Substitutions in a minibinder for RNA-binding protein 14

The target is RNA-binding protein 14, with this sequence: MKIFVGNVDGADTTPEELAALFAPYGTVMSCAVMKQFAFVHMRENAGAVRAIEALHGHELRPGRALVVEMSRPRPLNTWKIFVGNVSAACTSQELRSLFERRGRVIECDVVKDYAFVHMEKEADAKAAIAQLNGKEVKGKRINVELSTKGMVPPGV

The starting design is a 72-residue minibinder: QSIRMAIYSVLFDLVFGLEDPDYAEARFLNLARKGKMSEKLAERIIKLALEYNNGKKEVADELSDTVMELFQ

Predicted structure:
Amino acid sequence: MKIFVGNVDGADTTPEELAALFAPYGTVMSCAVMKQFAFVHMRENAGAVRAIEALHGHELRPGRALVVEMSRPRPLNTWKIFVGNVSAACTSQELRSLFERRGRVIECDVVKDYAFVHMEKEADAKAAIAQLNGKEVKGKRINVELSTKGMVPPGV
Amino acid sequence: QSIRMAIYSVLFDLVFGLEDPDYAEARFLNLARKGKMSEKLAERIIKLALEYNNGKKEVADELSDTVMELFQ
């Protein structure tokens, strides 16, 4: 679970102090403290939810109530697809249409020669990857891969 | 609100090395464009985040200030 912590005095707060604040709620895997905000990575989702509920508004420093939020709002979509080698001639609408034939597309954005496609269901995302990886679109063969980041700590 | 939090989510991944840097860069730049934010600042944030992840923790203040500037 990725946790954003706002309204942090980074000059006065150490990663160890912030990690200790979250430790009663679960396993703190990583903690980074910046000048105005911090990040906390917790292993257990239930513990992270409890930490957010308990610590949002907590005054670690007098007069500075922490903003504690899930680093990303939980959208309905959980399946992100990265699309590489996208032709400059390919529009977001064209790419979206290709994926929509395989299932519900929540979002599709083309950035230069790459794109993201967010699909609602895992089975549809896997089917789209299998059918579209290596497909020629506007004269270029696209690379289509599932993004698994932001779920659990990296594994093998 | 959701674009800002999505940007923080990608920044989280860059800071802790939880995502392929090429994928994270593309996601970050796309979010910045959708939010009509400076792509130059976004590219700088990505570079600083990767340096932070690689052990150069002294960039933390500049990284933070640049993120605040991106959101203005």

All structures and binding changes here come from a computational model of the interface, and none is measured.

Trial 1 changes the binder's tyrosine 8 to methionine, leucine 11 to serine and leucine 29 to lysine. Tyr8 rests on target Phe4, Phe37 and Phe39, Leu11 shares the latter two, and Leu29 grazes target Val111. Is the variant likely to gain or lose affinity against the incumbent, the best design so far?

Prediction: Likely neither, so the starting design stays. Met8 keeps the aromatic contacts, Ser11 loses Phe37, and Lys29 reaches Val111. Gains and losses may cancel.

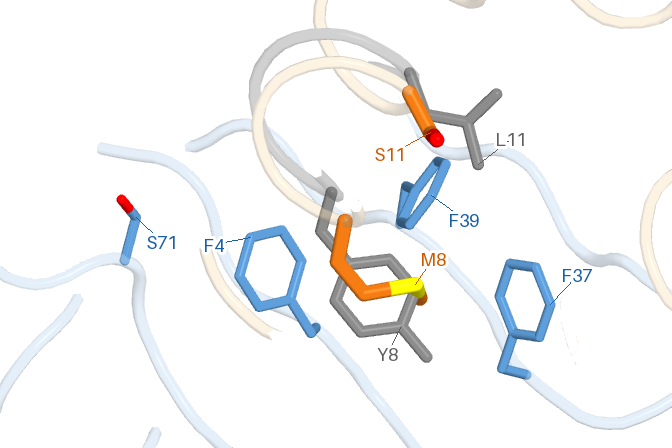
Tyrosine 8 to methionine and leucine 11 to serine by target Phe4, Phe37 and Phe39, with old side chains gray, new ones orange and target residues blue. In every panel, a dashed line is a polar contact in that particular model; the text counts only contacts that most of the models share.

Trial 2 changes only leucine 29 to isoleucine, in the binder's second helix, at that glancing contact with target Val111. What verdict would you give it?

Prediction: Favourable; modelled binding goes up, and this becomes the incumbent. Ile29 packs against Val111, while binder Asn30 trades its hydrogen bond with target Asp109 for one with the Val110 backbone. Branching close to the main chain probably seats the helix better on this strand.

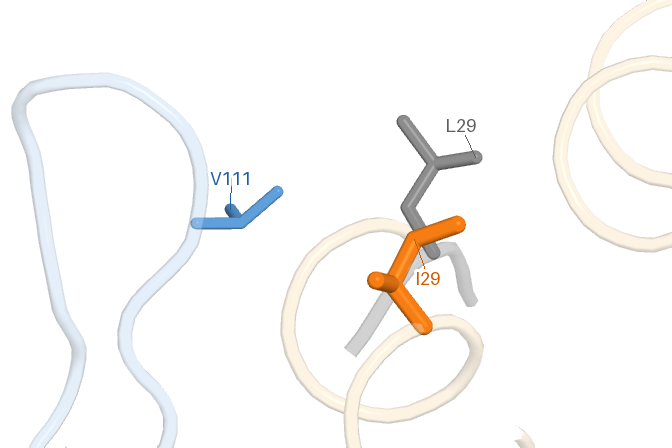
Leucine 29 to isoleucine beside target Val111.

Trial 3 changes alanine 6 to glutamine, at a site in the binder's first helix with no lasting target contact. What does this do to the interaction?

Prediction: It tightens, and Gln6 is carried forward. Glutamine makes no steady contact either, and binder Arg27 now lies near the like-charged target Arg74. The contacts do not explain the gain.

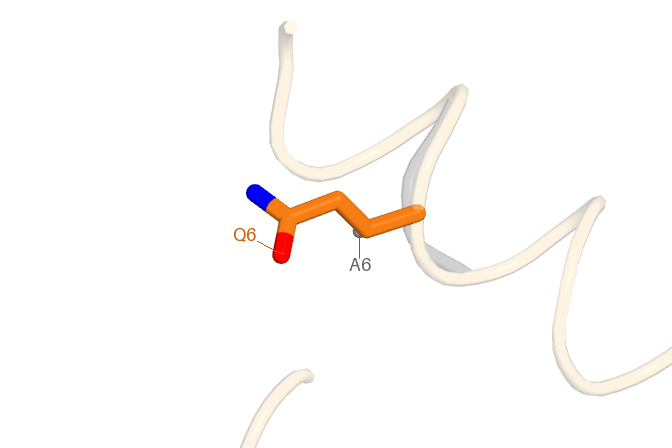
Alanine 6 to glutamine, with no target residue close enough to draw.

Trial 4 changes aspartate 61 to lysine in the binder's fourth helix, where Asp61 lies against target Lys35. Does this bring stronger binding than the incumbent's?

Prediction: No, computed binding weakens, and Asp61 stays. Lys61 still touches Lys35, but two positive charges now sit together. Their repulsion probably outweighs a new contact between binder Ala60 and target Met34.

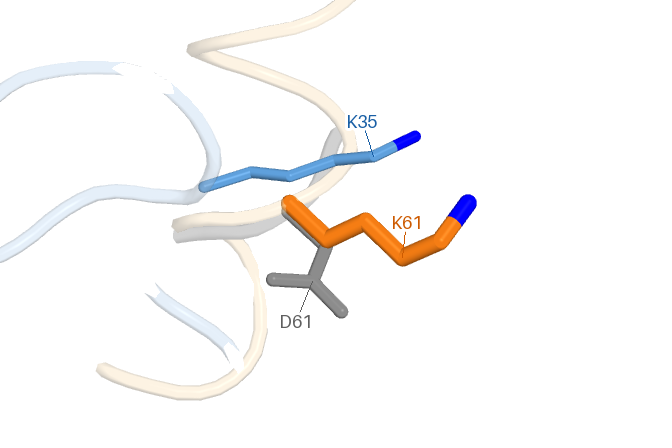
Aspartate 61 to lysine beside target Lys35.

Trial 5 changes the binder's aspartate 22 to phenylalanine, glutamate 25 to arginine and serine 64 to asparagine. On the target, Asp22 touches Tyr114 and Phe116, Glu25 pairs with Lys112 and hydrogen-bonds to Tyr114, and Ser64 engages Lys35 and Gln36. Is affinity likely to rise or fall?

Prediction: Likely to rise, and all three substitutions join the incumbent. Asn64 spreads across target Met34 to Phe37, hydrogen-bonding to the loop's backbone and to Gln36. Phe22 keeps Tyr114, while Arg25 reaches Val111 but faces Lys112 with a like charge. Broader packing may outweigh the lost salt bridge, though no one substitution can be credited.

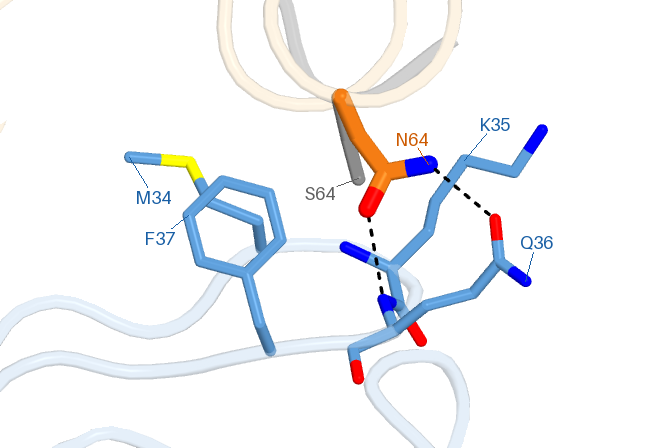
Serine 64 to asparagine by target Met34, Lys35, Gln36 and Phe37.

Trial 6 changes the binder's leucine 11 to phenylalanine, alanine 26 to glutamine and valine 67 to alanine. Leu11 sits on target Phe37 and Phe39, Ala26 on Val111, and Val67 on Phe37. What is your verdict?

Prediction: Strongly unfavourable; expected binding falls sharply, and the incumbent stands. The model cannot place this variant reliably, so there are no new contacts to read. Crowding at 11 and 26, or a gap at 67, could be responsible.

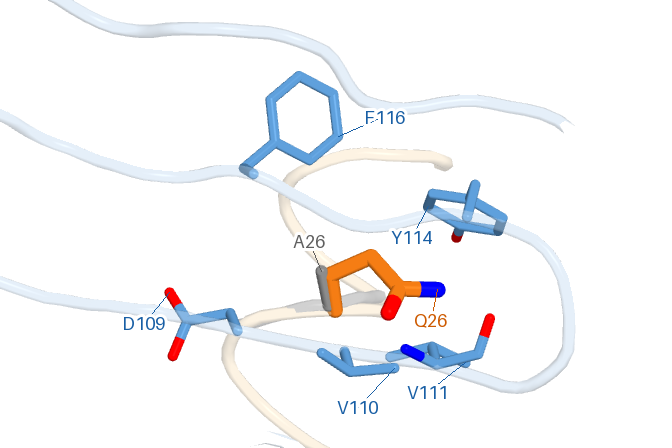
Alanine 26 to glutamine, with the variant laid onto the earlier pose near target Asp109, Val111, Tyr114 and Phe116.

Trial 7 changes tyrosine 52 to phenylalanine in the binder's third helix, where the ring meets target Ala32 and Met34. Say what happens to the interaction.

Prediction: Nothing notable; it holds, and Tyr52 stays for now. Phe52 touches the same residues, suggesting that the hydroxyl adds little against this nonpolar patch.

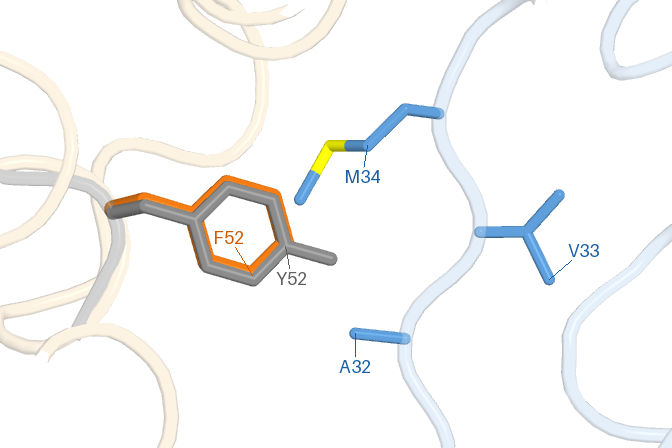
Tyrosine 52 to phenylalanine by target Ala32, Val33 and Met34.

Trial 8 changes the binder's phenylalanine 22 to asparagine. Phe22 leans on target Tyr114 and hydrogen-bonds to it through its own backbone. Does stronger binding result?

Prediction: No, modelled binding weakens, and Phe22 is kept. Asn22 preserves both the hydrogen bond and the contact. A small polar amide probably covers the aromatic surface less well.

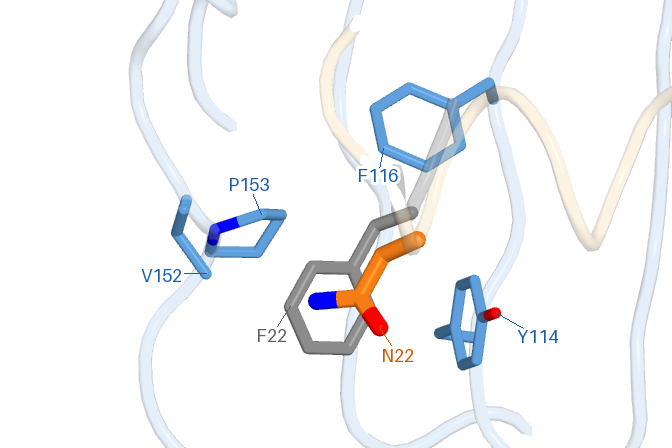
Phenylalanine 22 to asparagine near target Tyr114 and Phe116.

Trial 9 changes the binder's isoleucine 29 to methionine, at its contact with target Val111. Assess whether the variant is likely to gain or lose affinity.

Prediction: Likely to lose a great deal, so Ile29 remains. Met29 finds no steady contact, and binder Asn30 loses its hydrogen bond to the target's Val110 backbone. Given leucine's weaker showing too, shape seems to matter more here than hydrophobicity alone.

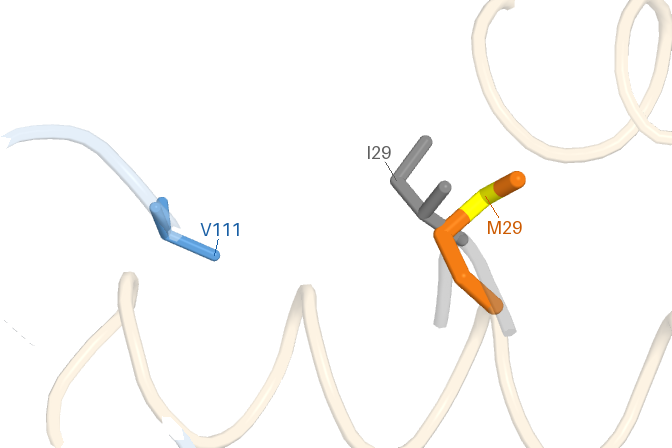
Isoleucine 29 to methionine near target Val111.

Trial 10 changes the binder's leucine 11 to methionine, alanine 26 to glutamate and arginine 33 to valine. Leu11 lies on target Phe37 and Phe39, Ala26 touches Val111, and Arg33 hydrogen-bonds to the Val110 backbone. How would you judge this set?

Prediction: Very unfavourable; computed binding drops steeply, and none is kept. Met11 retains its partners, Glu26 meets target Tyr114 and Phe116, and Val33 makes no steady contact. Binder Ile29 also leaves Val111. A bulkier residue at 26 and the lost bond at 33 may together unseat the second helix.

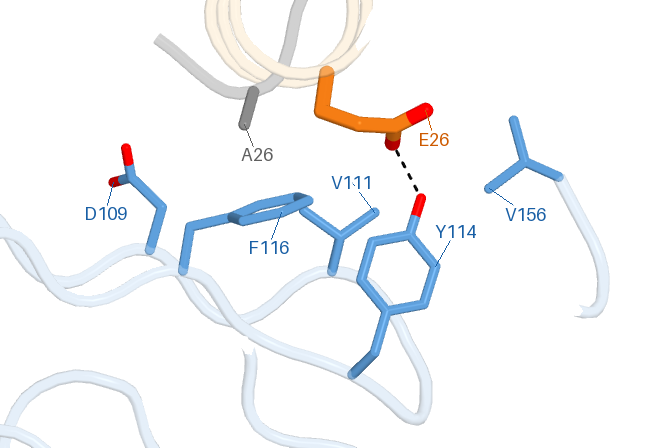
Alanine 26 to glutamate near target Asp109, Val111, Tyr114 and Phe116.

Trial 11 changes the binder's methionine 5 to lysine, arginine 27 to aspartate and aspartate 61 to tyrosine. On the target, Met5 touches Phe4 and Glu69, Arg27 forms salt bridges with Glu107 and Asp109 near Arg74, and Asp61 meets Lys35. What becomes of the interaction?

Prediction: It loosens greatly, and the incumbent stands. Lys5 pairs with Glu69 but leaves Phe4, Asp27 pairs with target Arg74 and Lys80, and Tyr61 still touches Lys35. The binder shifts, parting its Phe22 from target Tyr114. The new salt bridges apparently cannot repay the lost contacts.

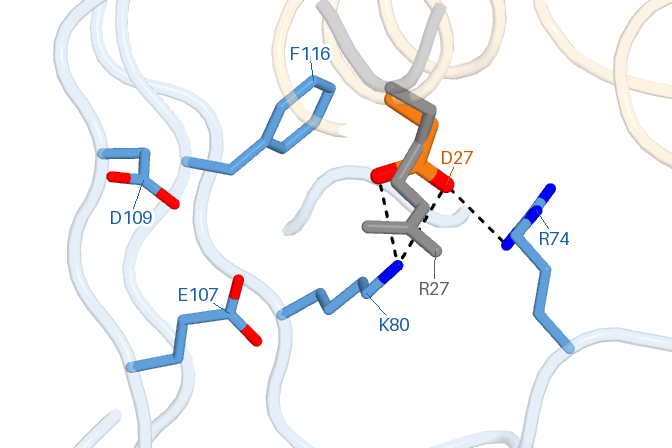
Arginine 27 to aspartate among target Arg74, Lys80, Glu107 and Asp109.

Trial 12 changes arginine 27 to aspartate alone, at the binder site between the target's acidic Glu107 and Asp109 and its basic Arg74. Does this bind more strongly than the incumbent?

Prediction: No, expected binding weakens, though less than in trial 11, and Arg27 stays. Asp27 pairs with Arg74, but the binder again moves and loses its hold on target Tyr114. Arginine's links to the acidic pair probably help set the helix in place.

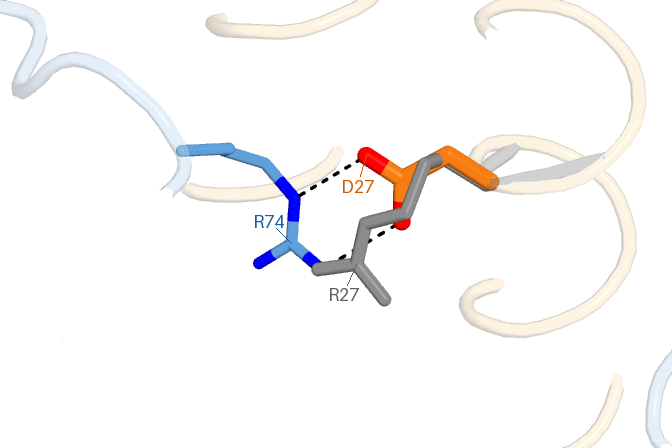
Arginine 27 to aspartate by target Arg74, with the old binder laid onto the new pose.

Trial 13 changes the binder's serine 9 to aspartate, phenylalanine 22 to aspartate and alanine 24 to leucine. Ser9 hydrogen-bonds to target Lys2, Phe22 rests on Tyr114, and Ala24 has no steady partner. Is a gain or a loss of affinity likely?

Prediction: Neither; affinity probably holds, and the incumbent is unchanged. Asp9 forms a salt bridge with Lys2 and a hydrogen bond with target Ser71. Asp22 keeps only the backbone bond to Tyr114, and Leu24 stays clear of the target. A gain at 9 may offset lost packing at 22.

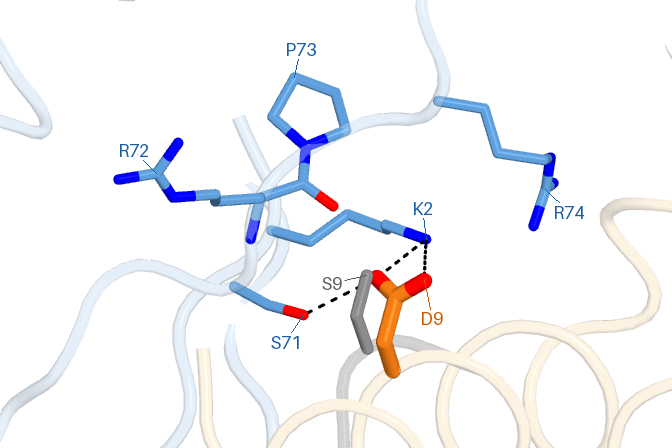
Serine 9 to aspartate near target Lys2, Ser71 and Arg74.

Trial 14 changes the binder's phenylalanine 22 to leucine, alanine 42 to glycine and tyrosine 52 to phenylalanine. Phe22 contacts target Tyr114, Ala42 has no lasting target contact, and Tyr52 covers Ala32 and Met34. What verdict does this earn?

Prediction: Favourable; modelled binding goes up, and all three enter the incumbent. Leu22 touches both Tyr114 and Phe116, and binder Asp20 reaches target Lys149. Phe52 keeps the same partners and was neutral alone. Leucine's fit is a plausible cause, but Gly42, though it makes no steady contact, cannot be excluded.

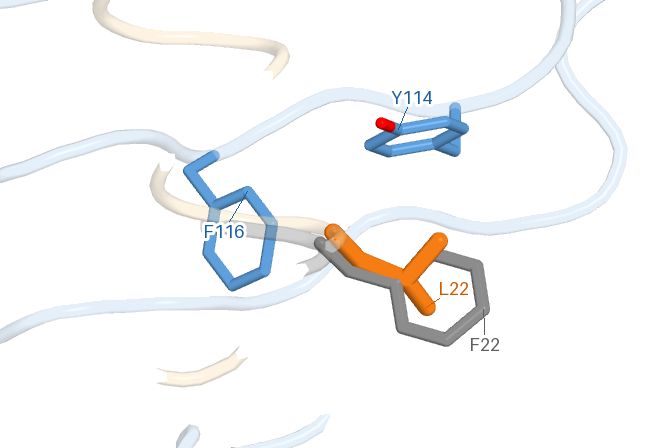
Phenylalanine 22 to leucine by target Tyr114 and Phe116.

Trial 15 changes the binder's tyrosine 23 to tryptophan. Tyr23 hydrogen-bonds to target Arg74 and His118 and lies against Lys80, Phe116 and His118. Say what this does to the interaction.

Prediction: Little changes, and Tyr23 is retained. Trp23 keeps the packing and the His118 bond, and rests against Arg74 without hydrogen-bonding to it. Either polar aromatic seems to suit the site.

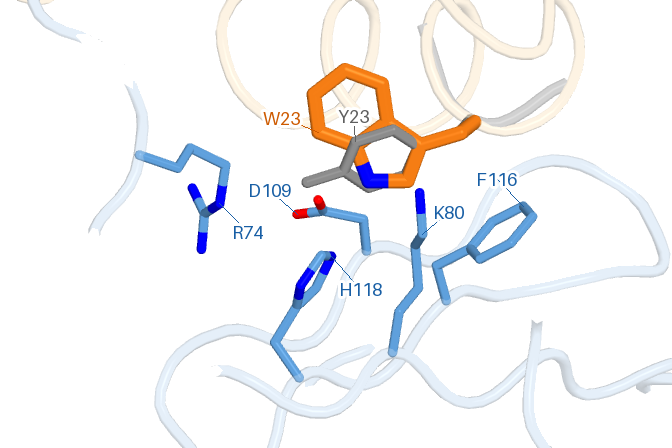
Tyrosine 23 to tryptophan among target Arg74, Lys80, Phe116 and His118.

Trial 16 changes glycine 17 to alanine, in a binder loop position with no steady target contact. Does it strengthen binding?

Prediction: No; computed binding about matches the incumbent's, and Gly17 stays. Ala17 gains no partner, so its methyl group probably has little to offer.

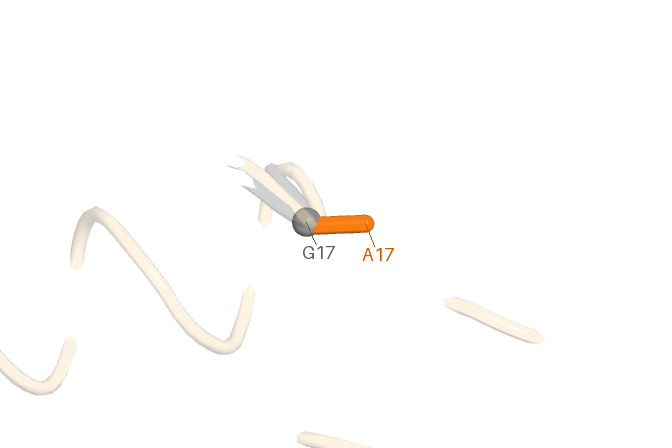
Glycine 17 to alanine, with no target residue near enough to show.

The best design overall comes from trial 14 and is predicted to bind far better than the start. It carries Gln6, Leu22, Arg25, Ile29, Gly42, Phe52 and Asn64: QSIRMQIYSVLFDLVFGLEDPLYARARFINLARKGKMSEKLGERIIKLALEFNNGKKEVADELNDTVMELFQ

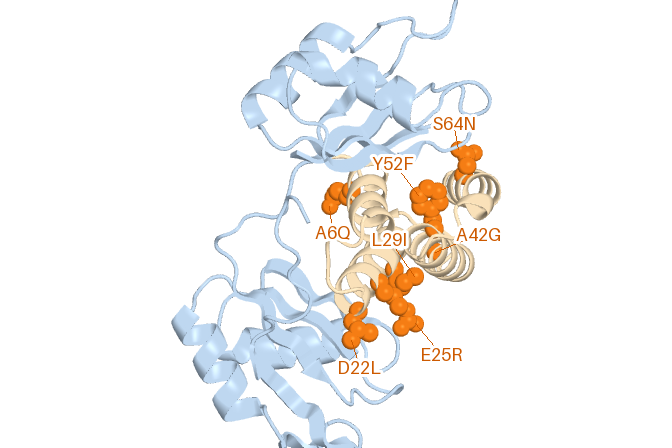
The whole final complex, with the target pale blue, the binder pale orange and side chains that differ from the start as orange spheres.

The predictions favour a binder that covers two surfaces. On one, binder Met5, Tyr8, Leu11, Phe12 and Phe16 form a largely hydrophobic face over target Phe4, Phe37 and Phe39, with Ser9 and Asp13 engaging target Lys2. Nearby, they favour an aromatic ring at binder position 52 and aspartate over lysine at 61, beside target Lys35. Asn64 fits the same target loop, though it was never tested alone.

On the other surface, they favour isoleucine at binder position 29 against target Val111, a hydrophobic residue at 22 against Tyr114, tyrosine or tryptophan at 23, and arginine at 27 facing Asp109. Binder Asn30 and Arg33 hold the target's Val110 backbone. The predictions argue against methionine at 29, asparagine at 22 and aspartate at 27 and, less certainly because other substitutions came along, against enlarging Ala26 or removing Arg33.